User: The target is a YbhB/YbcL family Raf kinase inhibitor-like protein from Thermoplasmata.

Target sequence: MILECPILEEGNRLPVKYTCKGEGISPPLRIKNVPEDTESLVVVMLDPDAPLKTFIHWLLYDIPPDVDYIEENERRYKQGRNSLFRIGYFPPCPPWGEHRYVFTVYAIDKELNLKEGATFRRIKKHMKDHIIQSAELVTLFKK

Starting minibinder: QDEEEKRKKARRIIEQAIRAFKQFRSSNPDLTEEELEREERDFINSLLYALSAQGLPPYFLTNVAAFLDDDDDDDDD

In silico complex, binder last:
Amino acid sequence: MILECPILEEGNRLPVKYTCKGEGISPPLRIKNVPEDTESLVVVMLDPDAPLKTFIHWLLYDIPPDVDYIEENERRYKQGRNSLFRIGYFPPCPPWGEHRYVFTVYAIDKELNLKEGATFRRIKKHMKDHIIQSAELVTLFKK
Amino acid sequence: QDEEEKRKKARRIIEQAIRAFKQFRSSNPDLTEEELEREERDFINSLLYALSAQGLPPYFLTNVAAFLDDDDDDDDD
Repeated sequence: MILECPILEEGNRLPVKYTCKGEGISPPLRIKNVPEDTESLVVVMLDPDAPLKTFIHWLLYDIPPDVDYIEENERRYKQGRNSLFRIGYFPPCPPWGEHRYVFTVYAIDKELNLKEGATFRRIKKHMKDHIIQSAELVTLFKK
Repeated sequence: QDEEEKRKKARRIIEQAIRAFKQFRSSNPDLTEEELEREERDFINSLLYALSAQGLPPYFLTNVAAFLDDDDDDDDD
């Protein structure tokens, strides 16, 4: 399985459009080679470079397994609560330095069937022992 | 003026986040006290991080904690 972002700038830099310095909407993603037994996909965007605790920017879940393209400003699939407990995408806005914004796609063998607004903790609990494969895409942004 | 715009944006971030967290608590009555305390601690830390990007003074942070503990029982009867 492969996760790509077609709009990344040189060095896997996230364009300003998708950050607090721009429109702050979610970027597009492409998903390739989804395992045959997949029942749903989960997409997560994390900042592991945030102090104290990893910051959760974006959660998508119960994505159909045949989806190969996540649109810019995606609104078709269930979204979870980011670290500020708002449903949806929270744009990168690192206070200092260059941070990694890591996207992960999980191919899982069930639908989560959680209501919209699930936390990452709840999503992880329901994915446990159901992950077929995952793929990462590391992006960078400096404010 | 730029400082005023930063303060307005940060205040909106704080207000929206606090509203969302209160809605989360009310929507999840089955969470244990320990689970809620963990979620609240994580929320406060995340909010502190988000505010640091806006250069806000520490006094906003004190207000966040008080606001989360506020019961709107200030009405007479």

Reply: Every structure and outcome here is a computed prediction, with no laboratory measurement behind it.

User: The first candidate changes binder phenylalanine 21 to alanine and arginine 38 to glutamine. Phe21 packs on target Phe85, and Arg38 lies against the like-charged target Arg121. How does it fare?

Reply: It scores far below the starting design, which remains the reference. Ala21 still touches Phe85 and Gln38 touches Arg121, while new salt bridges form to target Arg122 and Lys125. Losing the aromatic ring may outweigh any relief of charge repulsion, but the substitutions are not separated here.

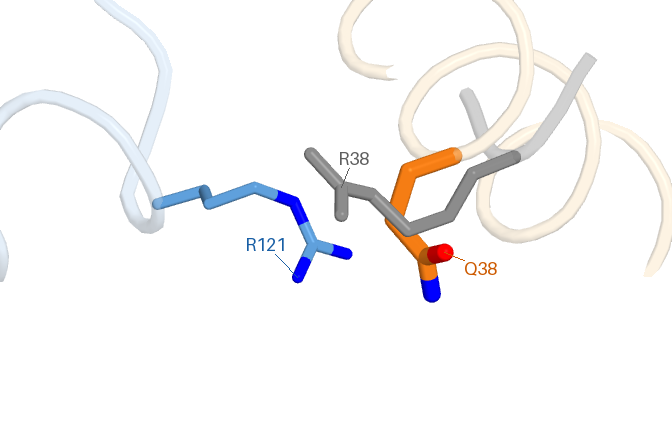
Arginine 38 to glutamine beside target Arg121, with the old side chain gray, the new one orange and target residues blue. Dashes in these pictures mark polar contacts in a single prediction; the discussion ignores those that don't recur across predictions.

User: What about binder phenylalanine 43 to asparagine? The ring rests on target Leu84 and Phe85.

Reply: Predicted binding is much weaker, and the binder cannot be placed reliably. A small polar amide is probably a poor partner for those hydrophobic side chains.

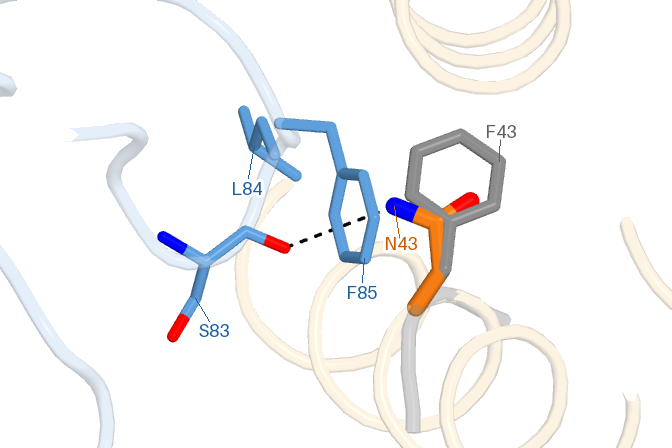
Phenylalanine 43 to asparagine, with target Ser83, Leu84 and Phe85.

User: Next are binder phenylalanine 24 to serine and alanine 50 to serine. Phe24 contacts target Arg81, Phe85 and Thr119, and Ala50 contacts target Leu84 and Phe90.

Reply: This is a far poorer predicted binder, with no dependable pose. Both substitutions put a hydroxyl where nonpolar surface meets the target, and either could be responsible.

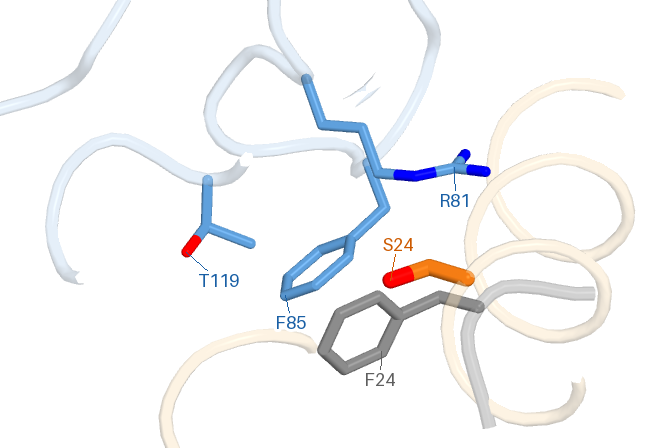
Phenylalanine 24 to serine, overlaid on the earlier pose, with target Arg81, Phe85 and Thr119.

User: Suppose binder phenylalanine 43 goes to leucine and tyrosine 49 to alanine. Phe43 covers target Leu84 and Phe85. Tyr49 hydrogen-bonds to target Asp47 and His99 and packs against the target's Ala50, Pro51, Phe55, Pro95 and His99.

Reply: The candidate is greatly inferior by the score, and its placement is uncertain. Leucine preserves hydrophobic character, whereas alanine discards both ring and hydroxyl. That makes position 49 the likelier cause, though this pair cannot establish it.

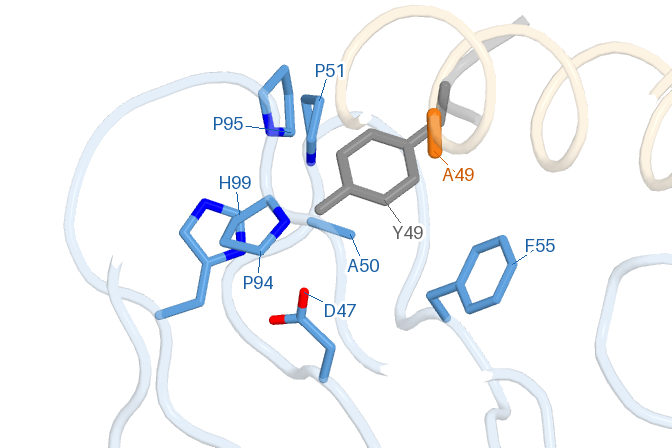
Tyrosine 49 to alanine, overlaid on the earlier pose, with target residues including Asp47, Phe55 and His99.

User: And binder phenylalanine 21 to asparagine, at its contact with target Phe85?

Reply: It scores far below the reference and yields no trustworthy arrangement of the complex. Together with the earlier alanine variant, this suggests that position 21 needs a large nonpolar group, to cover Phe85 or perhaps to support the binder's fold.

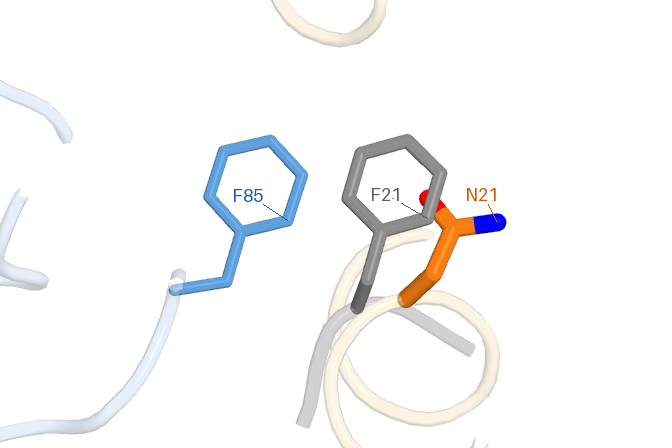
Phenylalanine 21 to asparagine, next to target Phe85.

User: Another candidate takes binder aspartate 42 to isoleucine and asparagine 45 to aspartate. Asp42 forms salt bridges with target Lys53 and Arg121, and Asn45 leans on target Leu52.

Reply: Predicted binding is far weaker, with no settled pose. Isoleucine cannot make those salt bridges, and aspartate brings a charge next to a leucine. Either could contribute.

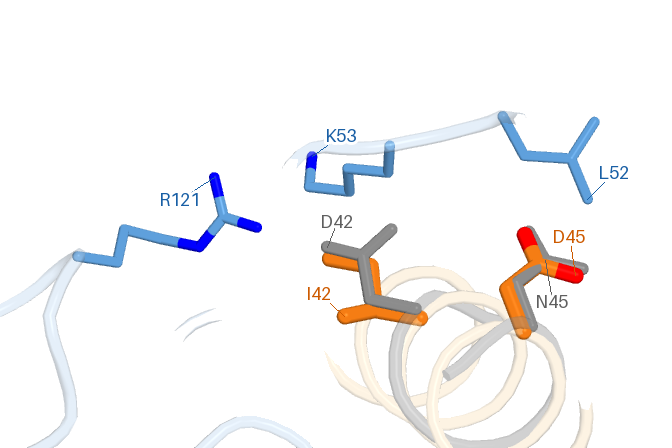
Aspartate 42 to isoleucine and asparagine 45 to aspartate, overlaid on the earlier pose, with target Leu52, Lys53 and Arg121.

User: What happens with binder alanine 20 to asparagine plus phenylalanine 43 to leucine? Ala20 touches target Phe85 and Arg86, and Phe43 touches target Leu84 and Phe85.

Reply: This is a better predicted binder, and it becomes the reference, carrying both substitutions forward. Asn20 keeps the alanine's contacts and adds a backbone hydrogen bond with target Arg81, while Leu43 still covers Leu84 and Phe85. Binder Ser46 gains a hydrogen bond to the backbone of target Ser83, although binder Gln16 loses hold of Arg86. The helices may settle more snugly against this loop, but neither substitution can take the credit alone.

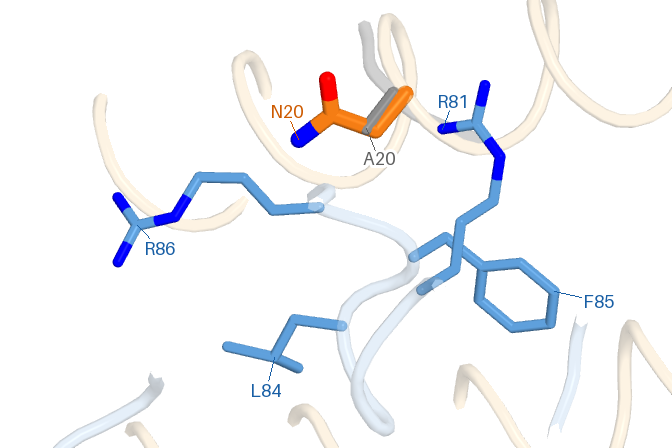
Alanine 20 to asparagine, with target Arg81, Leu84, Phe85 and Arg86.

User: From there, how about binder leucine 43 to isoleucine? The leucine sits against target Leu84 and Phe85.

Reply: The candidate scores far below the new reference. Ile43 keeps Phe85 but loses Leu84. Binder Asn20 also loses its bond with target Arg81, and binder Tyr49 parts from target His99. Hydrophobicity alone seems insufficient: isoleucine branches closer to the backbone than leucine or phenylalanine, which may spoil the fit.

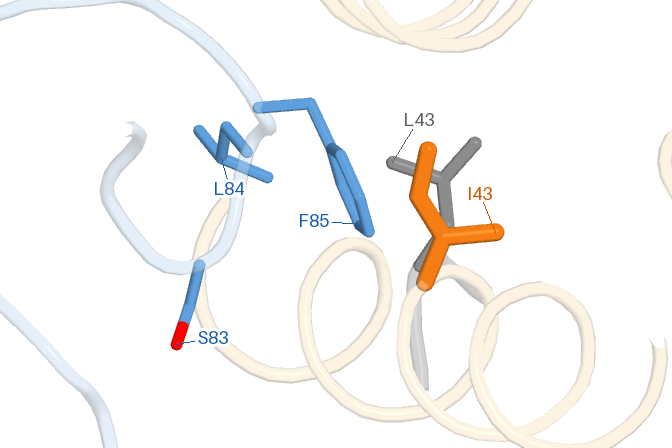
Leucine 43 to isoleucine, with target Ser83, Leu84 and Phe85.

User: Consider binder leucine 43 to glutamine with serine 46 to isoleucine. Leu43 has those same hydrophobic partners, while Ser46 packs on target Phe55 and Ser83 and hydrogen-bonds to the latter's backbone.

Reply: It is far inferior by the score, and no convincing pose emerges. Glutamine puts a polar group at position 43, as asparagine does, while isoleucine removes the hydroxyl at 46 and adds bulk. Both are plausible costs.

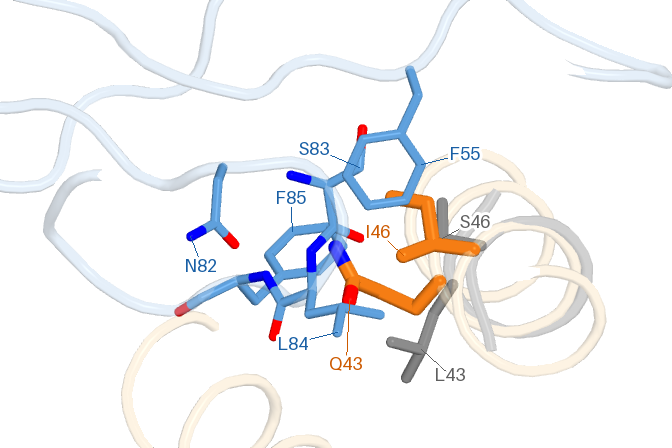
Serine 46 to isoleucine and leucine 43 to glutamine, overlaid on the earlier pose, with target residues including Phe55, Ser83, Leu84 and Phe85.

User: Binder Ser52 only grazes target Pro95. What does serine 52 to glutamate do?

Reply: It makes a much poorer predicted binder. Glu52 now packs on Pro95, and binder Leu48 reaches target Leu52, so the contacts do not explain the drop. One possibility is the cost of holding a charge against a nonpolar surface.

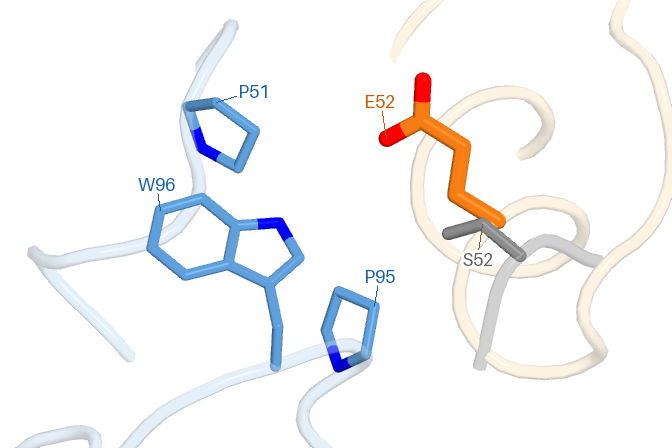
Serine 52 to glutamate, with target Pro51, Pro95 and Trp96.

User: And binder aspartate 42 to lysine, where the aspartate pairs with target Lys53 and Arg121?

Reply: Predicted binding is much weaker, and the binder has no well-defined position. Lysine presumably turns attraction into repulsion. The isoleucine variant also lacks the carboxylate, so both results point to a need for negative charge here.

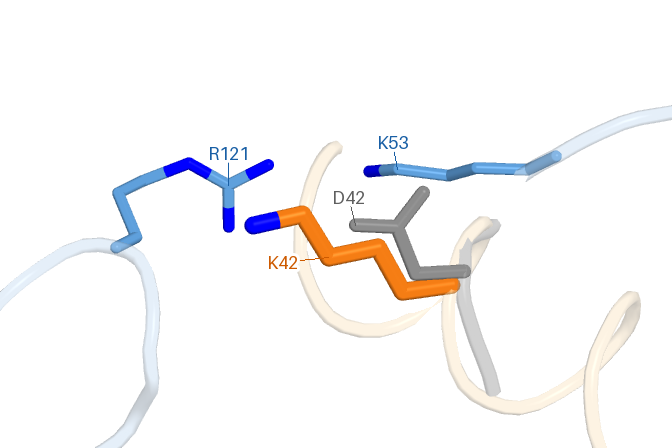
Aspartate 42 to lysine, overlaid on the earlier pose, with target Lys53 and Arg121.

User: What about binder serine 46 to aspartate? The serine nestles against target Phe55 and bonds to the backbone of target Ser83.

Reply: This scores far below the reference. Asp46 still contacts Phe55, hydrogen-bonds to Ser83 and adds a salt bridge with target Lys53, while binder Asn20 loses its bond with target Arg81. Those contacts hardly account for so large a fall. With the isoleucine variant in mind, the site may suit only a small, neutral side chain.

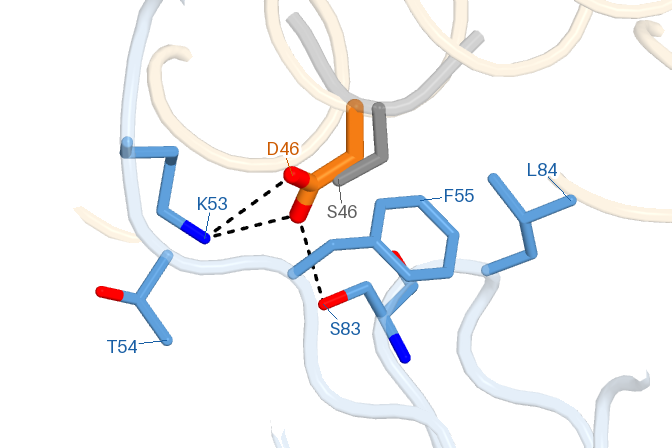
Serine 46 to aspartate, with target residues including Lys53, Phe55 and Ser83.

User: Now take binder alanine 53 to methionine. The alanine touches target Cys93 and Pro95 and has a backbone hydrogen bond with target Lys143.

Reply: The candidate is superior by the score and becomes the reference. Met53 keeps Cys93 and the Lys143 bond and reaches target Phe55 and Phe90, while binder Ser52 takes over the contact with Pro95. The long, flexible side chain probably fills hydrophobic space that alanine leaves empty. The gain comes even though binder Asn20 loses its bond with target Arg81, so that bond appears dispensable.

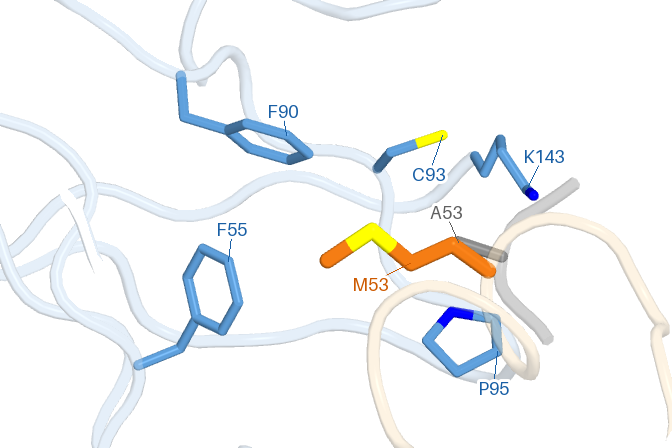
Alanine 53 to methionine, with target Phe55, Phe90, Cys93, Pro95 and Lys143.

User: How do binder tyrosine 49 to alanine and alanine 50 to leucine fare together? Tyr49 bonds to target Asp47 and His99 amid the Pro51, Phe55 and Pro95 rings, and binder Ala50 touches target Leu84.

Reply: The result is a poorer predicted binder than the reference. Ala49 retains only Pro51, while Leu50 contacts Leu84 and target Phe90. Binder Asn45 and Ser52 also lose their packing. The leucine's added hydrophobic contact seemingly cannot replace what the tyrosine supplies.

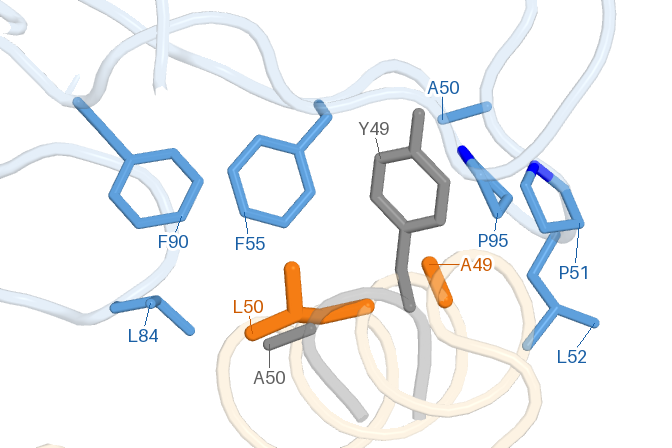
Tyrosine 49 to alanine and alanine 50 to leucine, with target residues including Pro51, Phe55, Leu84 and Phe90.

User: Another pair is binder serine 27 to alanine and asparagine 45 to alanine. Ser27 has no consistent partner on the target, and Asn45 rests on target Leu52.

Reply: It scores about level with the reference, so neither substitution is kept. Ala27 just brushes target Lys115, and Ala45 packs on target Leu52 and Lys53. Neither original polar group appears essential, unless opposing effects cancel.

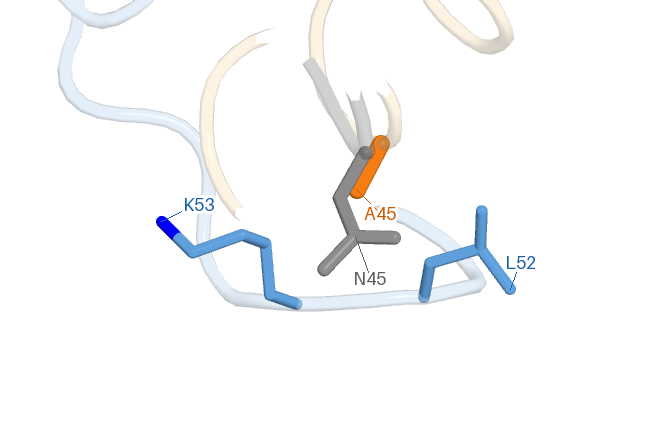
Asparagine 45 to alanine, with target Leu52 and Lys53.

User: What if binder asparagine 45 to alanine accompanies tyrosine 49 to alanine? Asn45 touches target Leu52, and Tyr49 has its ring contacts and its bonds to target Asp47 and His99.

Reply: Predicted binding is far weaker. Ala45 touches only target Lys53 and Ala49 only target Pro51, while binder Met53 trades target Phe90 for Pro95. Since Ala45 is tolerated in the previous candidate, suspicion falls on the missing tyrosine.

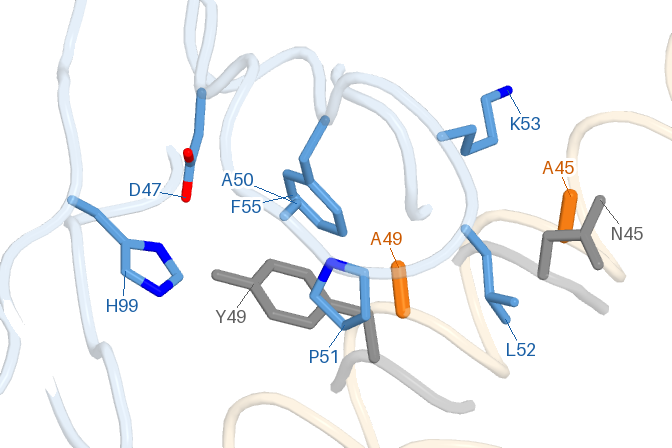
Tyrosine 49 to alanine and asparagine 45 to alanine, with target residues including Asp47, Pro51, Leu52, Lys53 and His99.

User: And binder tyrosine 49 to alanine by itself, at that same site by target Asp47, Pro51, Phe55, Pro95 and His99?

Reply: It scores far below the reference. Ala49 touches Pro51 and Phe55 but makes neither hydrogen bond, and binder Asp42, Asn45 and Ser52 lose packing contacts. This isolates the tyrosine's importance, probably as an anchor that also positions its helix. The drop is milder when Leu50 is present, hinting at partial compensation.

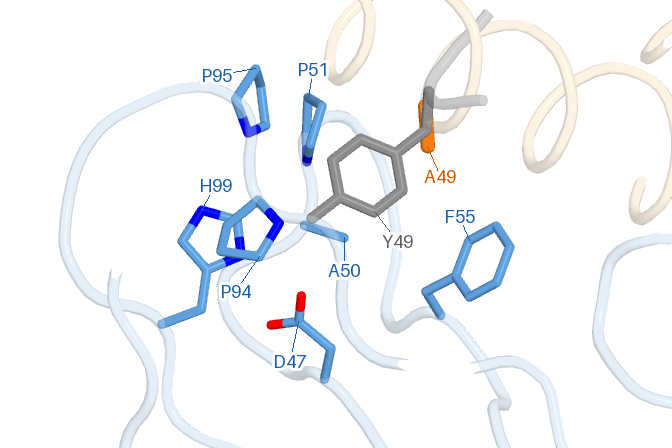
Tyrosine 49 to alanine, with target residues including Asp47, Pro51, Phe55, Pro95 and His99.

User: Which design comes out best overall?

Reply: The one combining alanine 20 to asparagine, phenylalanine 43 to leucine and alanine 53 to methionine. It is a far better predicted binder than the start, with a confidently modelled interface.

Its sequence is: QDEEEKRKKARRIIEQAIRNFKQFRSSNPDLTEEELEREERDLINSLLYALSMQGLPPYFLTNVAAFLDDDDDDDDD

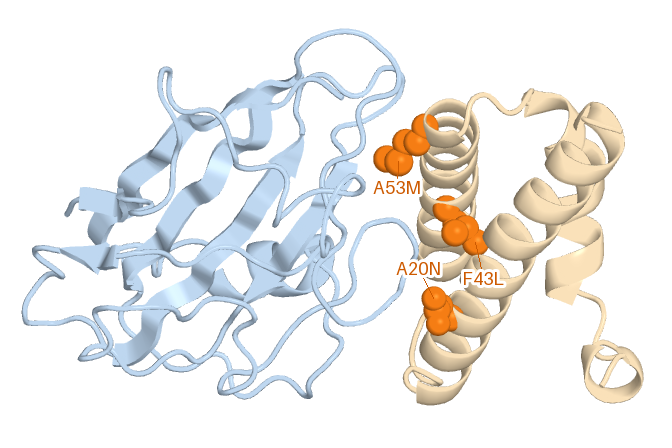
The whole final complex, with the target pale blue, the binder pale orange and side chains that differ from the start as orange spheres.

User: So what does this target want from a binder?

Reply: The predictions favor tyrosine at binder position 49, bonding to target Asp47 and His99, and a long hydrophobic residue such as methionine at 53, reaching target Phe55 and Phe90. Position 42 needs a negative charge facing target Lys53 and Arg121, and 46 suits a small, neutral serine beside target Ser83.

Around target Phe85, they favor phenylalanine at binder position 21 and probably 24, with leucine at 43 and asparagine at 20, the latter pair supported only in combination. Positions 27 and 45 appear to tolerate alanine.

They disfavor trimming Tyr49, placing polar residues at 21 or 43, using isoleucine at 43, reversing the charge at 42, and adding acidic side chains at 46 or 52, even when those make new contacts.